Biochemist: The target is a TubC N-terminal docking domain-containing protein from Pseudomonadaceae, possibly just one domain of it, and the binder is an antibody Fv.

The target sequence is MAAIDYLKQLGLRAQRKGSRVYVSPKARITDDVRRYVKSHRLELLAELSANDGIARKMHWQITLSGKTLCTMIGEPMTHTEALEAARFRWPDAEVQ

The starting design is VH: QVQLVQSGAEVKKPGSSVKVSCKASGYTSTGPNLHWVRQAPGQGLEWIGVILIKFMVIAYNQKFKGRATITADKSTSTAYMELSSLRSEDTAVYYCAREGRSDYDYYRYFEVWGQGTLVTVSS VL: QIQLTQSPSSLSASVGDRVTITCSASSSVSSIYWYQQKPGKAPKAWIYKTSNLVSGVPSRFSGSGSGTDYTLTISSLQPEDFATYYCQQDFGGPWTFGGGTKVEIK

Structure prediction before any mutation:
Amino acid sequence: MAAIDYLKQLGLRAQRKGSRVYVSPKARITDDVRRYVKSHRLELLAELSANDGIARKMHWQITLSGKTLCTMIGEPMTHTEALEAARFRWPDAEVQ
Amino acid sequence: QVQLVQSGAEVKKPGSSVKVSCKASGYTSTGPNLHWVRQAPGQGLEWIGVILIKFMVIAYNQKFKGRATITADKSTSTAYMELSSLRSEDTAVYYCAREGRSDYDYYRYFEVWGQGTLVTVSS
Amino acid sequence: QIQLTQSPSSLSASVGDRVTITCSASSSVSSIYWYQQKPGKAPKAWIYKTSNLVSGVPSRFSGSGSGTDYTLTISSLQPEDFATYYCQQDFGGPWTFGGGTKVEIK
Repeated sequence: MAAIDYLKQLGLRAQRKGSRVYVSPKARITDDVRRYVKSHRLELLAELSANDGIARKMHWQITLSGKTLCTMIGEPMTHTEALEAARFRWPDAEVQ
Repeated sequence: QVQLVQSGAEVKKPGSSVKVSCKASGYTSTGPNLHWVRQAPGQGLEWIGVILIKFMVIAYNQKFKGRATITADKSTSTAYMELSSLRSEDTAVYYCAREGRSDYDYYRYFEVWGQGTLVTVSS
Repeated sequence: QIQLTQSPSSLSASVGDRVTITCSASSSVSSIYWYQQKPGKAPKAWIYKTSNLVSGVPSRFSGSGSGTDYTLTISSLQPEDFATYYCQQDFGGPWTFGGGTKVEIK
């Protein structure tokens, strides 16, 4: 059972904002729920990211001025995350 | 202060694989980018790829894509490069090399090198 | 990918000579890096960003150039300077190195 399903069974909803998990409605949040969210934070963040409708890839072609530099490989990343990683080494790079 | 210590020399048969390790010692921060470079006997240097440790992503020279696998284990401060389907022309000294601190654009050169690992591929 | 052609491939020189090594790129790059390598040893970073000496490199070394044409110059060659020198670019394509210039005792 996914961690998000536990919260849903208790009549709660969760949202990801950055690196944080927000749970509502506040009136249903017990100490047990707070402890559960804290202990399952990384799992909840992963589940919420996978359901945000944003495409992710493991392989990215790095280009500079329209020319291919190399292929970057890693954990599944959004275009924004991949661009940040590529530009850490090549400031003017684009990713595809 | 920072040293890169590589695994020992290896003799391999064509078609096999080799995995070279590179352990950082004396470090105090999450490392800058770590490269793998090789040098065939009597030849110049050839770049294999880089791992961007901050992001745990790898960029490969297209020549080695599909044959080279670069990984890292942050808990042991050790990086690995595995080369598969070995051929005699893969005989070389393999180096790991670390960029200077990547937070500073002006240090994007191979500041610290491992001692090298000779890999000999012969029938 | 960007090819770097070093010239000469080798040279013989005497202590005290002025030595100039060139590195030509197949297309324009923003800067060049230089490495010194002695036999049986890993390369050492020598010059970064075309003209900046790595800490500990003697002031008799200098680097210059722009676009496709770069040089490393040793104003007065010393016994410890006999080595192979490699240029390197990290601007376009995979990182590439020049073929090296071996500086030998005459």

Where is the site?

Structural biologist: It spans a helix bearing Glu84, Ala85, Phe88 and Arg89, strand residues from Lys67 to Ile73, and loop residues Gly74, Met77 and Trp90. Every structure and outcome here is computed, and none is measured. Antibody residues take H: or L: for the heavy or light chain, numbered sequentially along each; target residues have no prefix.

Biochemist: H:Phe55, in CDR-H2, rests against Glu84, Ala85 and Phe88. Tell me if H:F55R compromises binding.

Structural biologist: Yes, predicted binding is compromised, and no reliable pose emerges. A flexible, charged arginine is probably a poor substitute for an aromatic ring on this helix, even with Glu84 nearby.

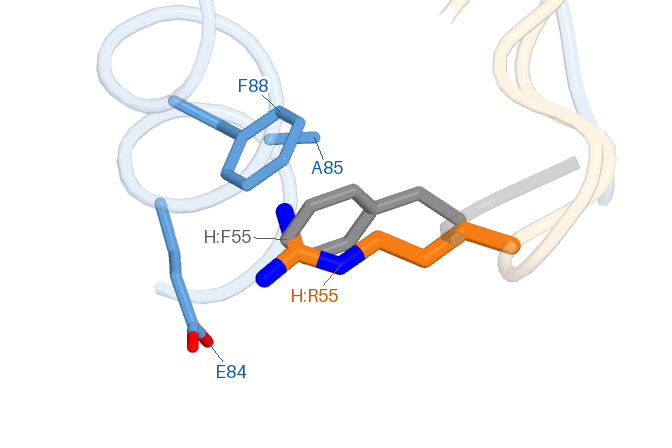
H:F55R, overlaid on the earlier pose near Glu84, Ala85 and Phe88, with the old side chain gray, the new one orange and target residues blue. Throughout, dashed lines are the polar contacts of just the one model drawn; the text follows the consensus of the predictions, so the two can differ.

Biochemist: L:Gly93, in CDR-L3, only grazes Thr68 and Leu69. Is the effect of L:G93H on affinity positive, negative, or null?

Structural biologist: About null, as predicted affinity goes, so glycine stays. Histidine meets Leu69 and Cys70 and hydrogen-bonds to the Leu69 backbone, but the cost of burying a polar ring may cancel the gain.

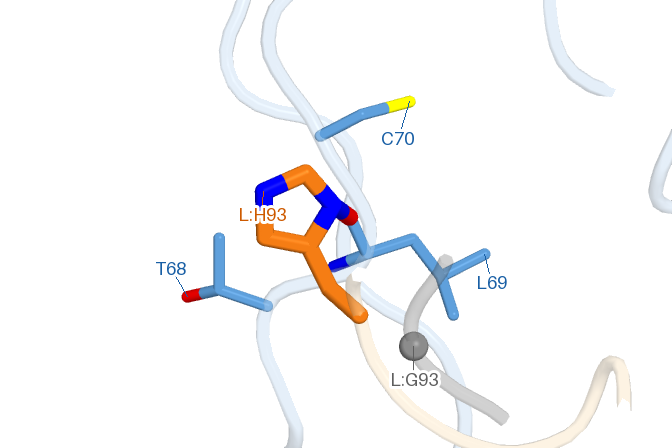
L:G93H beside Thr68, Leu69 and Cys70.

Biochemist: Its neighbor L:Gly92 just brushes Leu69. Say what L:G92F does to the interaction with the target.

Structural biologist: Nothing notable; the modelled interaction holds, and the mutation is not kept. The ring lies against Lys67, where it presumably gains little because it offers no opposite charge.

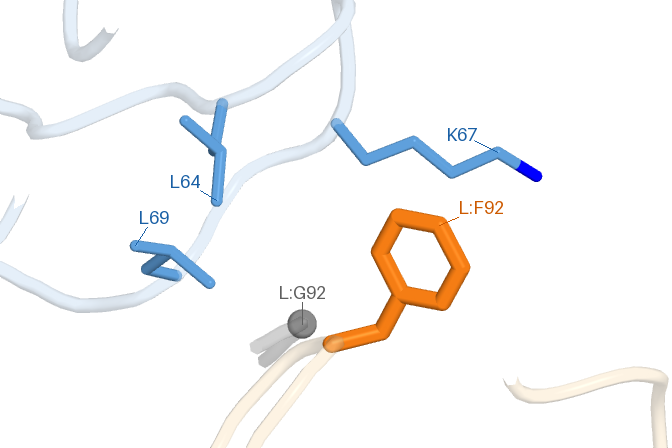
L:G92F with Leu64, Lys67 and Leu69.

Biochemist: Back to H:Phe55 and its patch of Glu84, Ala85 and Phe88. Does H:F55N compromise binding?

Structural biologist: It does in the prediction, and the antibody cannot be placed with confidence. Both a small polar and a long charged replacement fall short, suggesting that this patch prefers a broad nonpolar face.

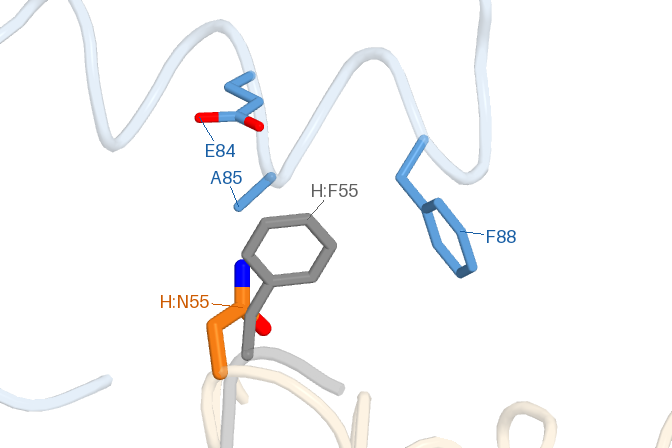
H:F55N, overlaid on the earlier pose near Glu84, Ala85 and Phe88.

Biochemist: H:Ala59, in CDR-H2, sits against Cys70. Is H:A59R positive, negative, or null for affinity?

Structural biologist: Negative, by the computation. There is no trustworthy pose to read contacts from, but arginine may be too large for the space beside the strand. The start remains the best design so far.

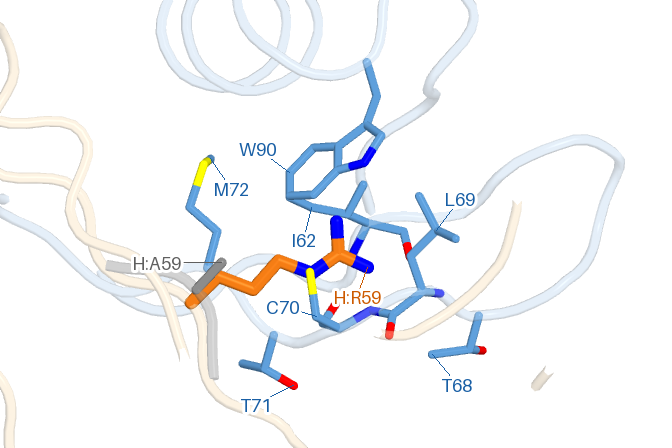
H:A59R, overlaid on the earlier pose near Leu69, Cys70, Met72 and Trp90.

Biochemist: L:Gly93 still hardly reaches Thr68 and Leu69. Say what L:G93V does to the interaction.

Structural biologist: It tightens the predicted interaction, giving a new best design so far. Valine nestles against Leu69 and Cys70. Histidine reaches them too, so the advantage probably lies in covering them with a compact, wholly nonpolar side chain.

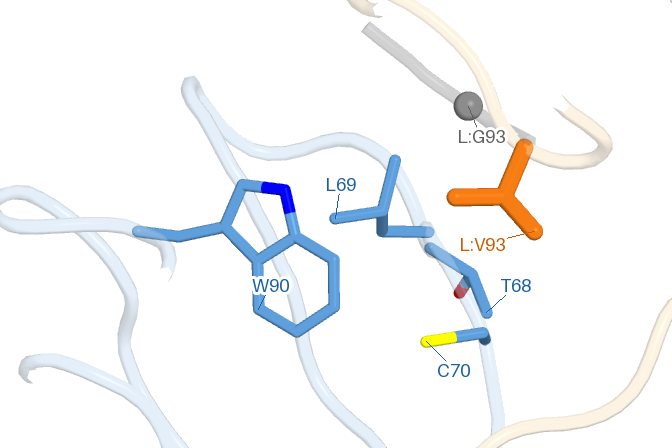
L:G93V with Thr68, Leu69, Cys70 and Trp90.

Biochemist: In that design, H:Arg108 of CDR-H3 hydrogen-bonds to the Phe88 backbone and leans on the like-charged Arg89. Tell me if H:R108L compromises binding.

Structural biologist: No, predicted binding is intact, though no better, so arginine stays. Leucine makes only glancing contact with Arg89. Losing the hydrogen bond may be offset by relief from charge repulsion.

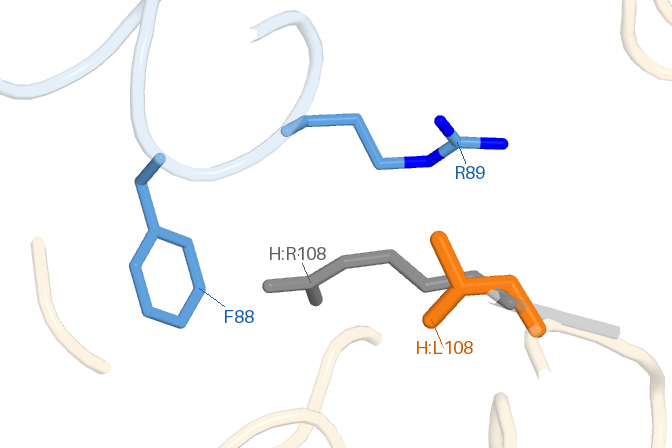
H:R108L beside Phe88 and Arg89.

Biochemist: L:Val93 now covers Leu69 and Cys70. Is the effect of L:V93P positive, negative, or null?

Structural biologist: Negative for computed affinity, so valine stays. Proline touches both residues and adds Trp90, so the contacts don't explain the loss. Its ring may constrain the loop's backbone unfavorably.

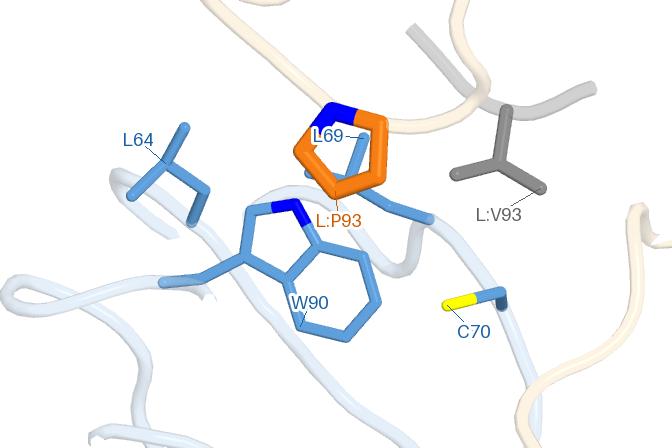
L:V93P with Leu64, Leu69, Cys70 and Trp90.

Biochemist: H:Glu99, in CDR-H3, lies along Arg89 and forms a salt bridge with it. What does H:E99D do to the interaction?

Structural biologist: It loosens the modelled interaction and is dropped. Aspartate keeps the salt bridge but loses the packing. Charge alone seems insufficient here; glutamate's extra methylene probably supplies the reach for a close fit.

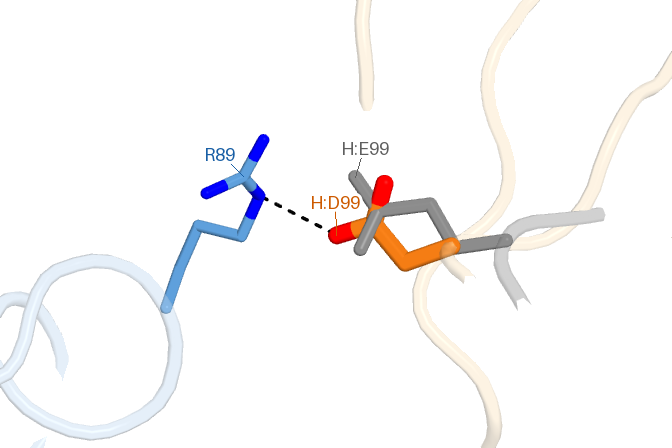
H:E99D beside Arg89.

Biochemist: Take H:Arg108 again, bonded to the Phe88 backbone and close against Arg89. Does H:R108T compromise binding?

Structural biologist: No, expected binding is about the same, and arginine again stays. Threonine has no consistent contact with the target. Together with leucine, that suggests the arginine contributes little on balance.

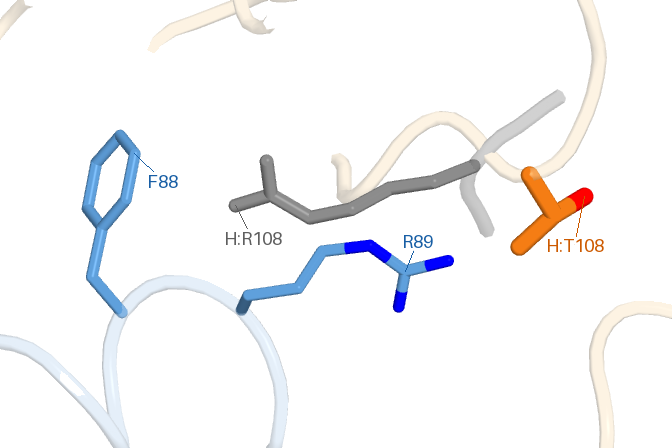
H:R108T with Phe88 and Arg89.

Biochemist: H:Val57, in CDR-H2, is tucked against Met72 and Met77. Is H:V57P positive, negative, or null for affinity?

Structural biologist: Strongly negative in the prediction, with no dependable pose. In the best design so far, the adjacent H:Ile58 makes a backbone-to-backbone hydrogen bond with Ile73. Proline may distort the stretch that makes this pairing.

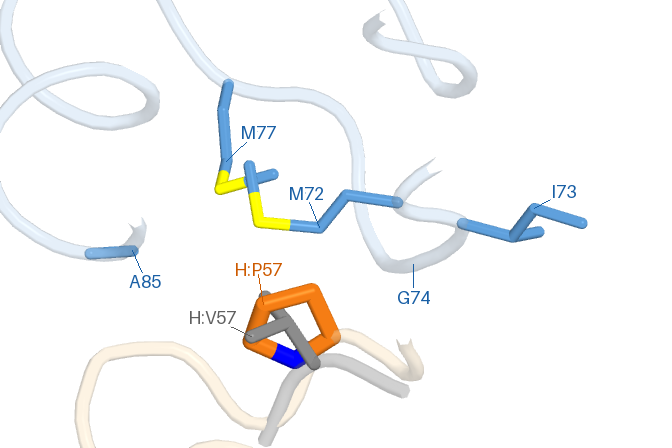
H:V57P with Met72, Ile73, Gly74, Met77 and Ala85.

Biochemist: So H:Val57 remains against the two methionines. Say what H:V57W does to the interaction.

Structural biologist: It loosens the predicted interaction, and valine stays. Tryptophan contacts both methionines along with Trp60, Ile62, Ala82, Ala85 and Ala86. Meanwhile H:Leu52 and H:Ala59 pick up Met72, but H:Leu52 loses Arg89 and H:Phe55 loses Glu84. The bulky ring appears to make its contacts at the expense of the loop's fit on the helix.

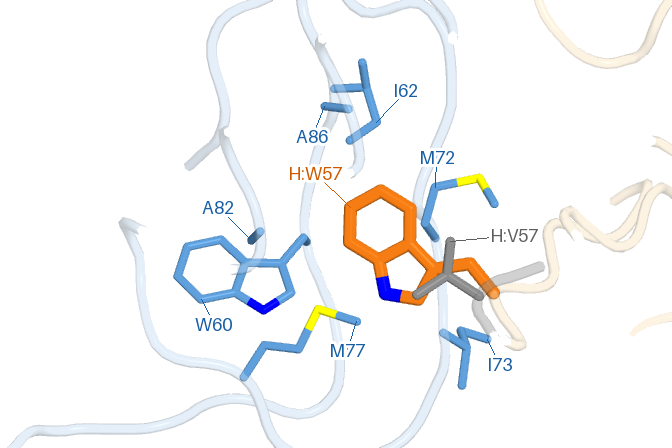
H:V57W among Trp60, Ile62, Met72, Met77, Ala82 and Ala86.

Biochemist: L:Asp90, in CDR-L3, also forms a salt bridge with Arg89. Tell me if L:D90Y compromises binding.

Structural biologist: Yes, predicted binding suffers severely. Tyrosine scarcely reaches Arg89 and the bridge is gone, which probably leaves that positive charge poorly compensated within the interface.

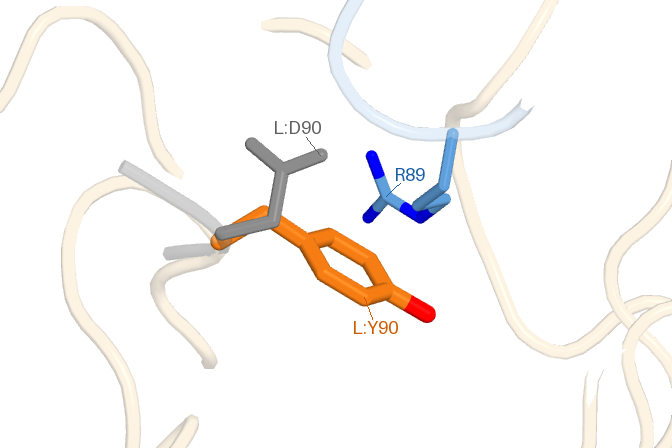
L:D90Y beside Arg89.

Biochemist: With L:Asp90 still paired to Arg89, is the effect of L:D90K positive, negative, or null?

Structural biologist: Negative by a wide margin in computed affinity, and the pose is uncertain. Reversing the charge would remove an attraction and likely set one positive group against another. Aspartate stays.

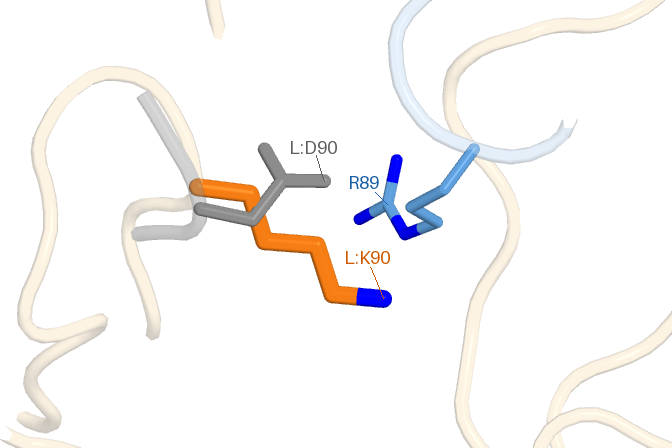
L:D90K with Arg89.

Biochemist: This round returns to L:Gly92 and its faint contact with Leu69. What does L:G92D do to the interaction?

Structural biologist: It tightens the modelled interaction and joins L:G93V in the best design so far. Aspartate forms a salt bridge with Lys67. Since phenylalanine reaches the same lysine without benefit, the charge pairing is the likely reason.

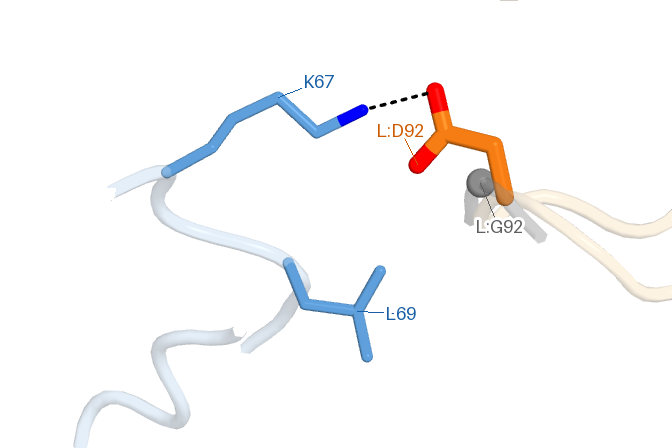
L:G92D beside Lys67 and Leu69.

Biochemist: On that background, L:D90I replaces the aspartate bridging to Arg89. Does it compromise binding?

Structural biologist: Yes, binding is predicted to be far weaker, and the mutation is dropped. Isoleucine only skims Arg89. Aromatic, basic and aliphatic replacements all fare badly, which points to a need for the negative charge.

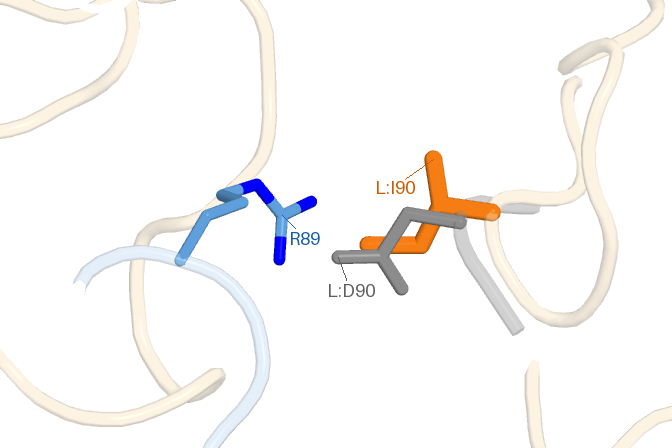
L:D90I beside Arg89.

Biochemist: L:Asp92 now pairs with Lys67. Is L:D92E positive, negative, or null for affinity?

Structural biologist: Negative, the prediction says, so aspartate stays. Glutamate keeps the bridge and also lies against Lys67, while H:Val57 loses a contact it has with Ala85 in the best design so far. The local contacts don't explain the drop; perhaps the longer side chain shifts how the antibody sits.

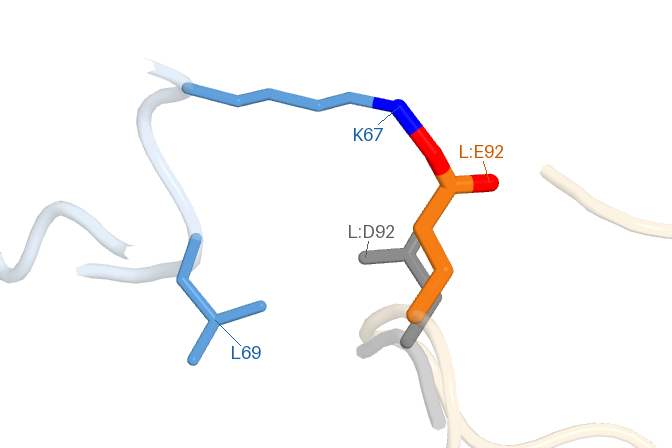
L:D92E with Lys67 and Leu69.

Biochemist: L:Trp95, in CDR-L3, presses on Arg89. Say what L:W95L does to the interaction.

Structural biologist: It tightens the predicted interaction and is carried forward. Leucine hardly meets Arg89, L:Val93 gains contact with Trp90, and H:Val57 again loses Ala85, so that loss need not be harmful. The smaller residue may let CDR-L3 settle better, though the contacts leave the cause uncertain.

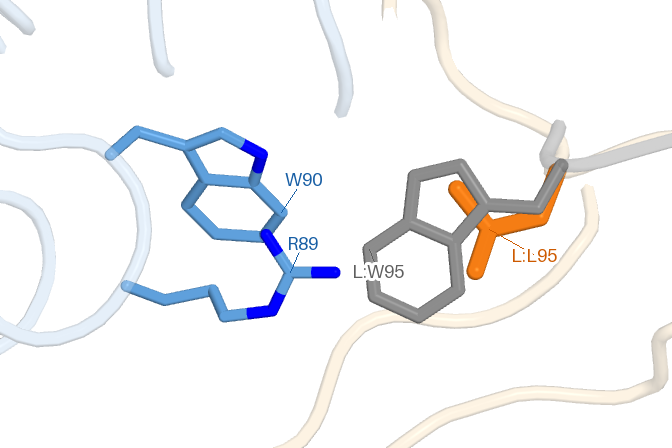
L:W95L with Arg89 and Trp90.

Biochemist: Which design comes out best overall?

Structural biologist: The one carrying L:G92D/L:G93V/L:W95L. It is predicted to bind far better than the start, with a confidently modelled interface.

Its sequence is VH: QVQLVQSGAEVKKPGSSVKVSCKASGYTSTGPNLHWVRQAPGQGLEWIGVILIKFMVIAYNQKFKGRATITADKSTSTAYMELSSLRSEDTAVYYCAREGRSDYDYYRYFEVWGQGTLVTVSS VL: QIQLTQSPSSLSASVGDRVTITCSASSSVSSIYWYQQKPGKAPKAWIYKTSNLVSGVPSRFSGSGSGTDYTLTISSLQPEDFATYYCQQDFDVPLTFGGGTKVEIK

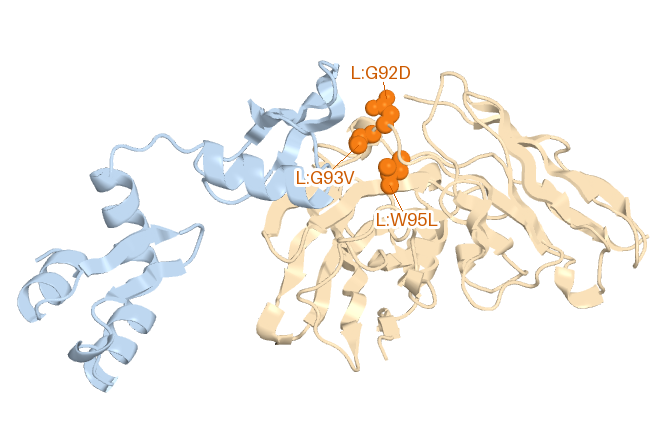
The whole complex, with the target pale blue, the binder pale orange and the L:G92D/L:G93V/L:W95L side chains as orange spheres.

Biochemist: What does this target want from a binder?

Structural biologist: The predictions favor acidic partners for its basic residues: L:Asp90 and H:Glu99 for Arg89, and L:Asp92 for Lys67. Length matters as well as charge, with glutamate preferred at H:99 and aspartate at L:92.

They also favor nonpolar side chains sized to fit: aromatic H:Phe55 on the helix around Phe88, compact H:Val57 against Met72 and Met77 beside the H:Ile58 backbone bond, and L:Val93 on Leu69, Cys70 and Trp90. Leucine is preferred to tryptophan at L:95, while H:108 tolerates both leucine and threonine.

Above all, the predictions argue against removing the acid at L:90 or putting proline at H:57. They also disfavor proline at L:93, polar or charged replacements at H:55, and large side chains at H:57 or H:59, even when, like tryptophan at H:57, the residue touches more of the target.